# Fitting a nanobody to a HIT family protein

This site on a HIT family protein from Neisseriales sets a largely nonpolar helix among loops bearing proline, histidine and glutamine. A binder must cover the greasy surfaces without crowding them or stranding the polar groups nearby.

Target sequence: MPIQADCPFCAIAAQAEHPAVMHQNEDWLCLPPLQQEAPGHTLLVSREHYASLQDAPAAIGAGLIGACQWLNRHFALALQSDGFNLLNANGDAAQQSVPHLHLHFLPRRIRDGINAWPKLPGTKNSIEPLPAKEA

Starting nanobody: QVQLQESGGGLVQAGGSLRLSCAASGTTSDYNYSGWYRQAPGKQREWVAGITSGGKTGYADFVKGRFTISRDNAKNTVFLQMNSLKPEDTAVYYCNRLSIYGDGVEFPWGKGTQVTVSS

Structure prediction before any mutation:
């Protein structure tokens, strides 16, 4: 297991009971960010050092799905969330800030004010807004 | 820009104590985690202890019961009290800080302070 000594996520992953970790499985760590973009915003960080998603073996995919399912159930109880977004930046053009595979888990609630679809300045997305869900 | 400076290292006899300090300077921001790591000659850097912004602490097994991490947020300083020191604790001790934002991470390291424990 190659540990990168100057990588912040490797430094955390090396310890089974690191205080920054809120949940983990064999291949993934869950860490809260300092500034949450919304309630329950959580990072999913690969235990092994892979620079990006394209560098990771498919074998860690089940753990990612498992961690997402755990977080979804956790926040459904804690925040009454109903769904989530999973965001992943790979490479400089996608603004990846740390070259260690991580994803952002963002719990969602109806009318929470978040627009998850990107919009370029001065351009118009071709995707029409989804209708609001009513009771 | 946050800069970290360790202090309090030195030479001590086995069984002795040292208190390391990690002072942060520059524009102060909150952090998720602040911690101590060490690196002995010929070995990889290893985690020693850490404290979250919420006050949750953690310790490596090889220091549990002997070392205590604490903080003084007014001074923007994290401390490592090292008691019952052993020659095996000889290393350069580094502090770090982890701040995770929605679009980025800051992970500064200090320059390190030498701890030498003589038998």
């Amino acid at each position: 297991m190659p540990i990168q000594a100057d990588c912040p996520f490797c430094a955390i992953a090396a310890q089974a009971e690191h205080p920054a970790v809120m949940h983990q499985n064999e291949d993934w760590l869950c860490l809260p960010p300092l500034q949450q973009e919304a309630p329950g915003h959580t990072l999913l960080v690969s235990r092994e050092h892979y620079a990006s998603l394209q560098d990771a073996p498919a074998a860690i995919g089940a753990g990612l799905i498992g961690a997402c399912q755990w977080l979804n159930r956790h926040f459904a109880l804690a925040l009454q969330s109903d769904g989530f977004n999973l965001l992943n930046a790979n490479g400089d053009a996608a603004q990846q800030s740390v070259p260690h595979l991580h994803l952002h888990f963002l719990p969602r609630r109806i009318r929470d004010g978040i627009n998850a679809w990107p919009k370029l300045p001065g351009t118009k997305n071709s995707i029409e807004p989804l209708p609001a869900k009513e009771a | 820009q946050v800069q970290l400076q360790e202090s309090g290292g030195g030479l001590v006899q086995a069984g002795g104590s040292l208190r390391l300090s990690c002072a942060a300077s520059g524009t102060t921001s909150d952090y998720n985690y602040s911690g101590w790591y060490r690196q002995a000659p010929g070995k990889q850097r290893e985690w020693v202890a850490g404290i979250t912004s919420g006050g949750k602490t953690g310790y490596a097994d090889f220091v549990k019961g002997r070392f205590t991490i604490s903080r003084d947020n007014a001074k923007n300083t994290v401390f490592l009290q090292m008691n019952s020191l052993k020659p095996e604790d000889t290393a350069v001790y580094y502090c770090n800080r982890l701040s995770i934002y929605g679009d980025g991470v800051e992970f500064p390291w200090g320059k390190g302070t030498q701890v030498t424990v003589s038998s």

All structures and binding effects here are computed predictions, with no experiment behind them. Numbering runs sequentially along each chain, without an antibody scheme. Each variant is built from and compared with the incumbent, the best design so far. Replacements are always in the binder, and the residues they touch belong to the target.

## CDR1 and the base of CDR3

In CDR1, Asn32 lies against the target's Pro33 and Leu34 and hydrogen-bonds to the backbone from Pro32 to Leu34. Does changing asparagine 32 to tyrosine loosen the binder's hold?

No, the predicted hold is firmer, and Tyr32 is kept. The pose shifts, the ring meets Leu34, Thr42 and Leu43, and binder Asp30 gains backbone hydrogen bonds to Gln35 and Gln36. These gains seem to outweigh the asparagine's bonds and several contacts lost by binder Ile100.

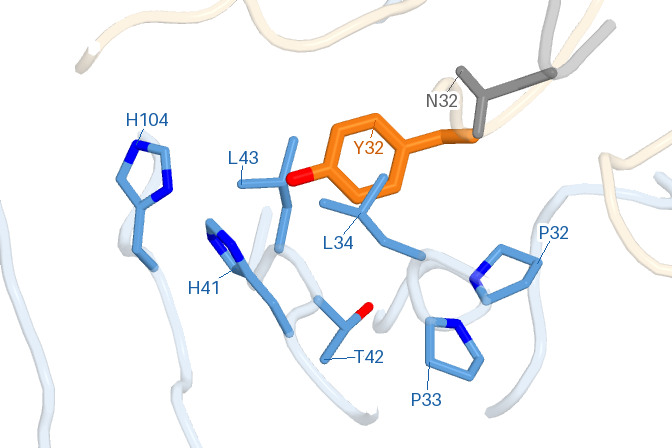
Asparagine 32 (gray) to tyrosine (orange), with target residues including Pro33, Leu34 and Leu43 in blue. Throughout, dashed lines are the polar contacts of just the one model drawn; the text goes by what most predictions agree on, which may be fewer bonds.

In CDR3, Leu98 rests on Phe9 of the target's helix. How does leucine 98 to phenylalanine change binding?

It sharply erodes predicted binding, so Leu98 stays. No reliable pose emerges; perhaps the rigid ring cannot settle into these surroundings.

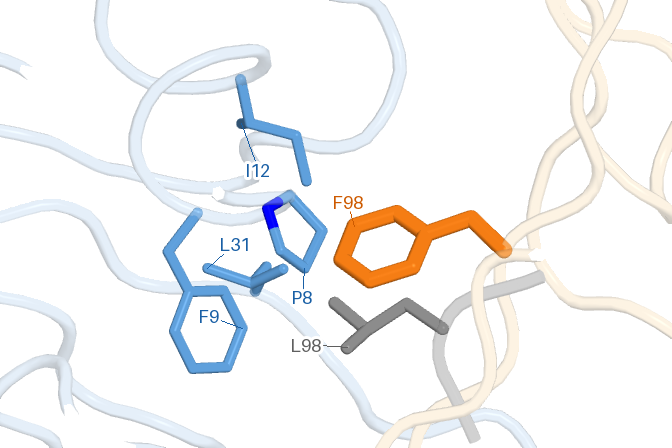
Leucine 98 to phenylalanine, near target Pro8, Phe9, Ile12 and Leu31.

Asp103, farther along CDR3, only grazes the target's Gln95. How would the binder fare with aspartate 103 to phenylalanine plus leucine 98 to phenylalanine at the Phe9 contact?

It is predicted to fare far worse than the incumbent and is dropped. The model cannot place it with confidence. Phe98 alone behaves likewise, so Phe103 offers no evident rescue.

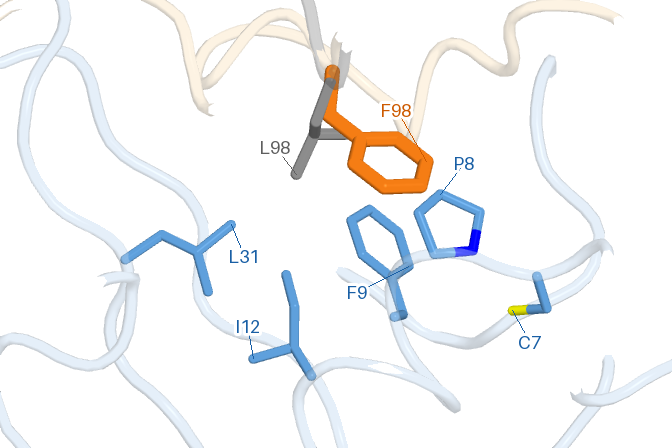
Leucine 98 to phenylalanine, overlaid on the incumbent's pose near target Phe9 and Ile12.

Tyr32 touches the target's Leu34, Thr42 and Leu43, while Tyr33 contacts Ala20 and His18, hydrogen-bonding to the latter. Do tyrosine 32 to isoleucine and tyrosine 33 to valine compromise binding?

They strengthen it in the prediction, and both carry forward. Ile32 nestles against Leu31 and Leu43, and Val33 retains Ala20. Compact branched side chains may suit these nonpolar surfaces, though neither replacement can be credited separately.

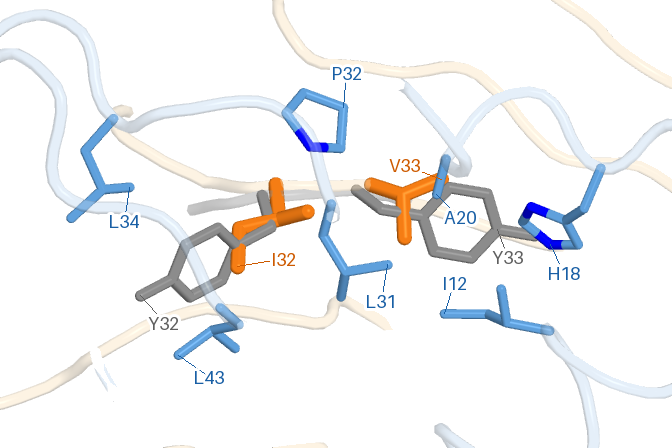
Tyrosine 32 to isoleucine and tyrosine 33 to valine, near target His18, Ala20, Leu31 and Leu43.

## Facing the target's helix

Val33 sits on the target's Ala20, and Leu98 now spans Pro8 and Phe9. Is valine 33 to methionine with leucine 98 to phenylalanine beneficial, detrimental or neutral?

It is computed to be strongly detrimental, and the incumbent stands. Both side chains grow, which could cause crowding, but there is no trustworthy pose to check.

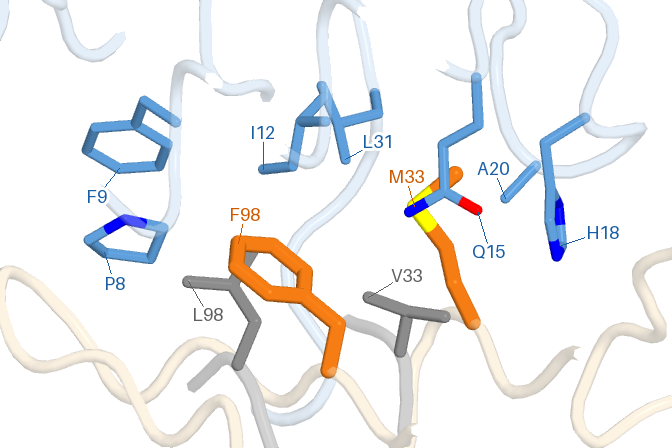
Valine 33 to methionine and leucine 98 to phenylalanine, near target Phe9, Ile12, His18 and Ala20.

With Ile32 and Val33 in place, does leucine 98 to phenylalanine alone, at the target's Pro8 and Phe9, reduce the hold?

Yes, the modelled hold is greatly reduced, and Leu98 remains. The ring adds Ile12 and Leu31 to its partners, but the pose moves. Binder Ile32 leaves Leu43, and hydrogen bonds from binder Asp30 to Gln36 and Trp47 to His18 disappear. More contact at one position need not improve the whole interface.

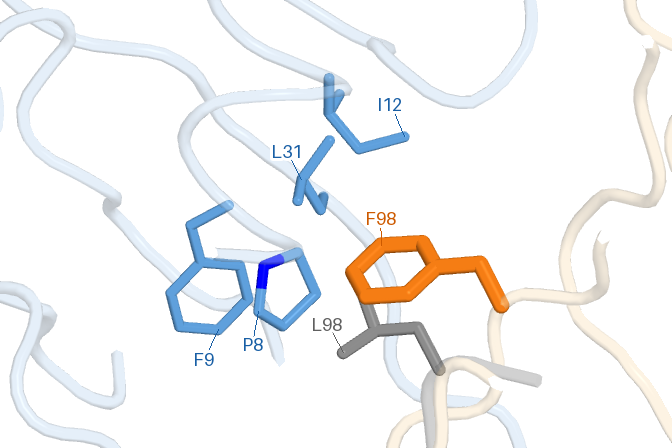
Leucine 98 to phenylalanine, beside target Pro8, Phe9, Ile12 and Leu31.

In this incumbent, Asp103 hydrogen-bonds to the target's Gln95, while Leu98 covers Pro8 and Phe9. What do aspartate 103 to phenylalanine and leucine 98 to phenylalanine do to binding here?

They severely weaken predicted binding and are discarded, with no dependable pose. Phenylalanine cannot make the aspartate's hydrogen bond, but Phe98 alone already costs heavily.

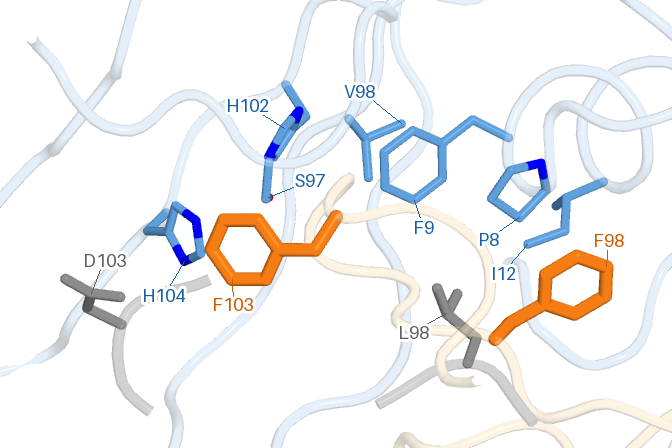
Leucine 98 and aspartate 103 to phenylalanine, overlaid on the incumbent's pose near target Phe9, Ser97 and Val98.

## Around the helix and the glutamine-bearing loops

Asp30 touches the target's Leu34 and Gln36 and hydrogen-bonds to the backbone of Gln36 and Glu37; CDR3's Phe107 covers Pro8. Were the binder to carry aspartate 30 to glutamate and phenylalanine 107 to alanine, how would it fare?

Far worse, according to the model, so neither is kept. The pose becomes uncertain. A longer acid might overshoot its backbone partners, and alanine might leave Pro8 uncovered; either could be responsible.

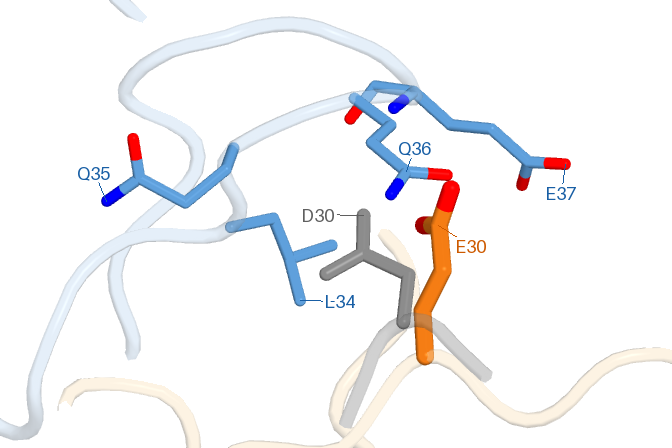
Aspartate 30 to glutamate, overlaid on the incumbent's pose beside target Leu34 through Glu37.

Thr57 in CDR2 brushes the target's Pro19, and Leu98 lies on Pro8 and Phe9. Do threonine 57 to valine and leucine 98 to threonine compromise binding?

Yes, predicted binding is badly compromised, and the incumbent remains. No convincing pose forms. Small, polar threonine plausibly covers the helix poorly, although Val57 may contribute.

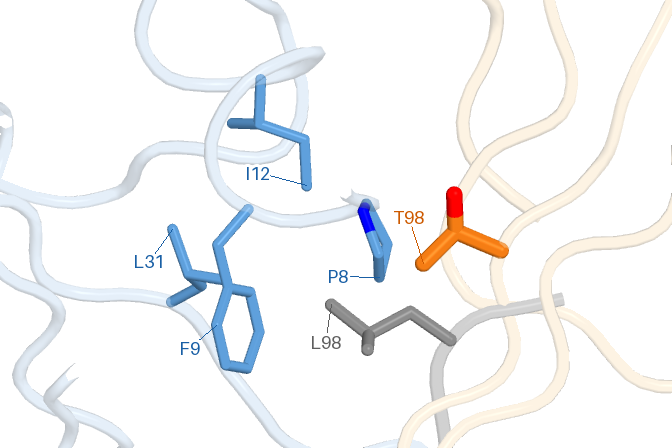
Leucine 98 to threonine, near target Pro8, Phe9, Ile12 and Leu31.

Val105 in CDR3 touches the target's Leu43 and Val98 and makes a backbone hydrogen bond to Ser97; Leu98 contacts Pro8 and Phe9. Is valine 105 to tyrosine with leucine 98 to phenylalanine beneficial, detrimental or neutral?

It is predicted to be highly beneficial, and this variant becomes the incumbent. In a shifted pose, binder Phe98 reaches the target's Pro8, Phe9, Ile12 and Val98, while Tyr105 also covers Pro8 and Val98. Binder Ile32 moves from Leu43 to Leu34, and Val33 from Ala20 to His18.

Phe98 alone is costly in the same background, so Tyr105 makes the difference, perhaps by letting the rings jointly bridge helix and loop. Tyr105 is never tried without Phe98, so their cooperation is an inference.

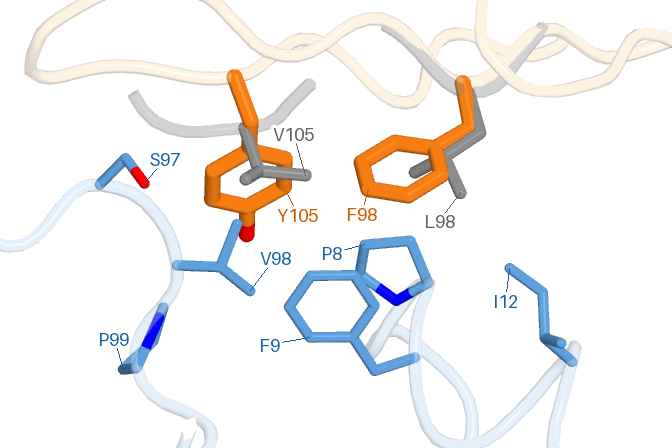
Valine 105 to tyrosine and leucine 98 to phenylalanine near target Pro8, Phe9 and Val98, with the earlier binder overlaid on the variant's pose.

## CDR2 and the flanks of CDR3

Thr52 in CDR2 meets the target's Pro19 and Ala20, and Tyr105 meets Pro8 and Val98. Do threonine 52 to isoleucine and tyrosine 105 to phenylalanine loosen the hold?

Yes, the computed hold is much weaker, so both are dropped. The model finds no secure pose. Each replacement removes a hydroxyl, but neither hydroxyl has an identified bond to the target, leaving the loss unexplained.

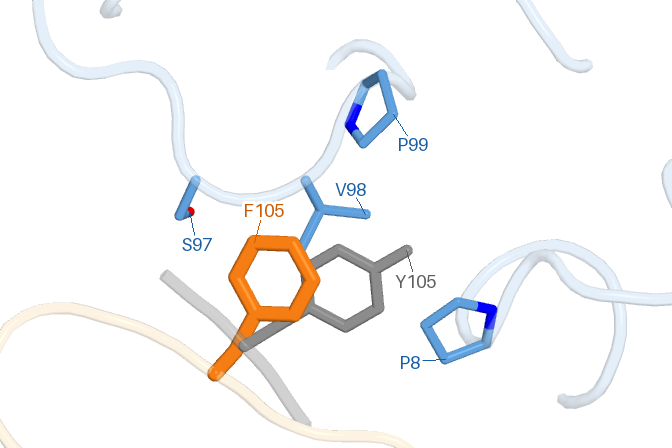
Tyrosine 105 to phenylalanine, overlaid on the incumbent's pose near target Pro8 and Val98.

Phe107 lies against the target's Asp6 and Pro8. How does phenylalanine 107 to arginine affect binding?

Predicted binding drops steeply, with no reliable pose, and Phe107 stays. Arginine could in principle pair with Asp6, but a flat nonpolar ring on the proline appears to matter more.

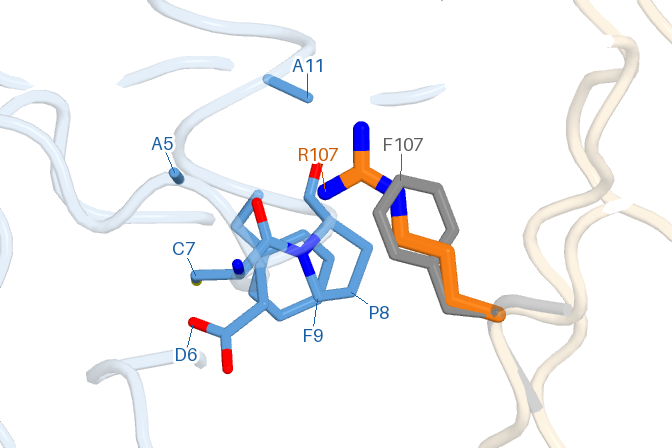
Phenylalanine 107 to arginine, overlaid on the incumbent's pose near target Asp6 and Pro8.

Gly104 in CDR3 skims the target's Ser97. How would the binder fare with glycine 104 to serine?

It is expected to be about on par with the incumbent, which keeps its place. Ser104 also only skims Ser97, though binder Tyr105 gains contact there. This spot seems to tolerate a small side chain without rewarding it.

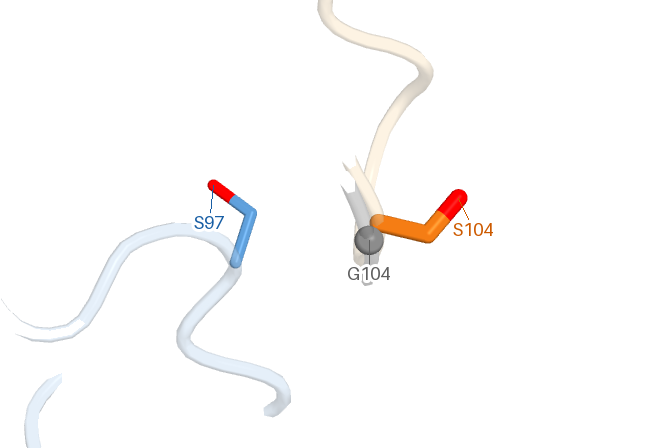
Glycine 104 to serine, beside target Ser97.

Gly58 in CDR2 hardly reaches the target's Pro19, while Tyr105 covers Pro8 and Val98. Do glycine 58 to glutamate and tyrosine 105 to phenylalanine compromise binding?

Yes, heavily in the prediction, and neither is retained. The pose is unresolved. Both variants carrying Phe105 lose, suggesting that the hydroxyl matters, but each includes a CDR2 replacement that could be responsible.

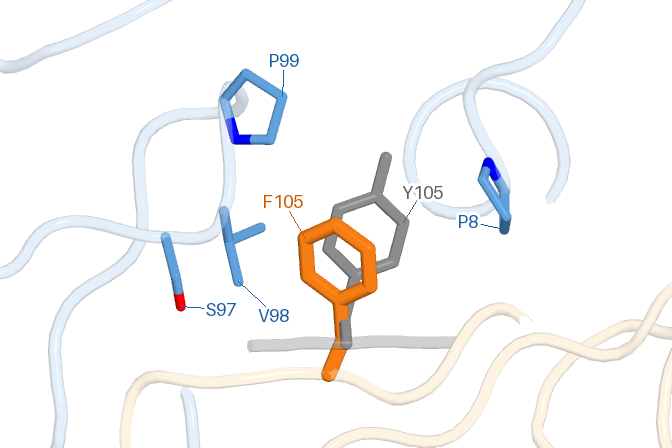
Tyrosine 105 to phenylalanine, near target Pro8, Ser97, Val98 and Pro99.

Thr28 in CDR1 has no lasting target contact, and Tyr101 in CDR3 only grazes Ser97. Is threonine 28 to asparagine with tyrosine 101 to valine beneficial, detrimental or neutral?

It is modelled as strongly detrimental and is set aside. Neither new residue touches the target steadily. Binder Val33 regains Ala20, but Ile100 loses the target's Val98, Asp103 loses Gln95 and Phe107 loses Asp6. Tyr101 may help shape CDR3, though its role is not isolated.

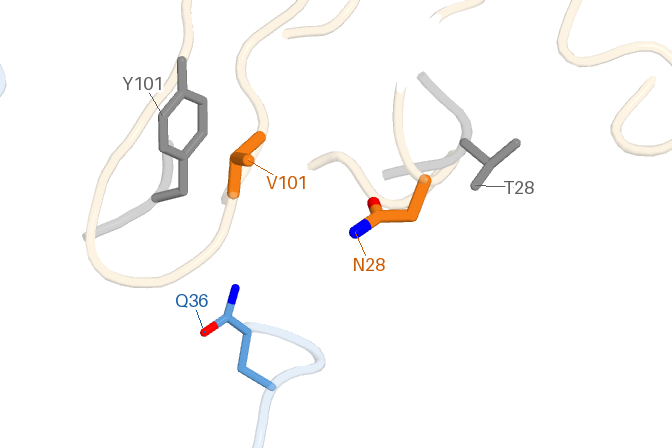
Tyrosine 101 to valine and threonine 28 to asparagine, with target Gln36.

## The whole interface

The best design carries Ile32, Val33, Phe98 and Tyr105. Its predicted binding is far better than the starting nanobody's, and its interface is modelled with confidence.

Final nanobody: QVQLQESGGGLVQAGGSLRLSCAASGTTSDYIVSGWYRQAPGKQREWVAGITSGGKTGYADFVKGRFTISRDNAKNTVFLQMNSLKPEDTAVYYCNRFSIYGDGYEFPWGKGTQVTVSS

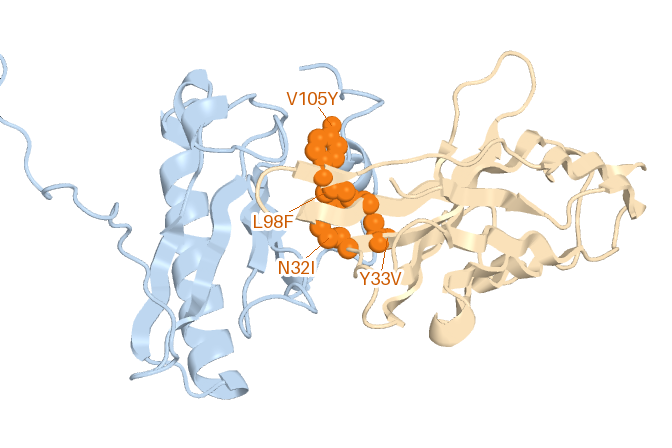
The final complex, with the target pale blue, the binder pale orange and the changed side chains as orange spheres.

The predictions favor aromatic cover over the target's Pro8, Phe9, Ile12 and Val98, supplied by binder Phe98 with Tyr105 and flanked by Phe107. They favor compact nonpolar residues at binder positions 32 and 33, facing the target's Leu31, Leu34 and His18. Around this core, binder Asp30 hydrogen-bonds to the backbone of Gln35, Trp47, Thr52 and Lys56 surround Pro19, and Ile100 rests on Ser97 and Val98.

The predictions disfavor Phe98 without Tyr105, and arginine at 107. Less certainly, because the evidence comes from paired replacements, they argue against threonine at 98, alanine at 107, removing the hydroxyl of Tyr105 or shrinking Tyr101.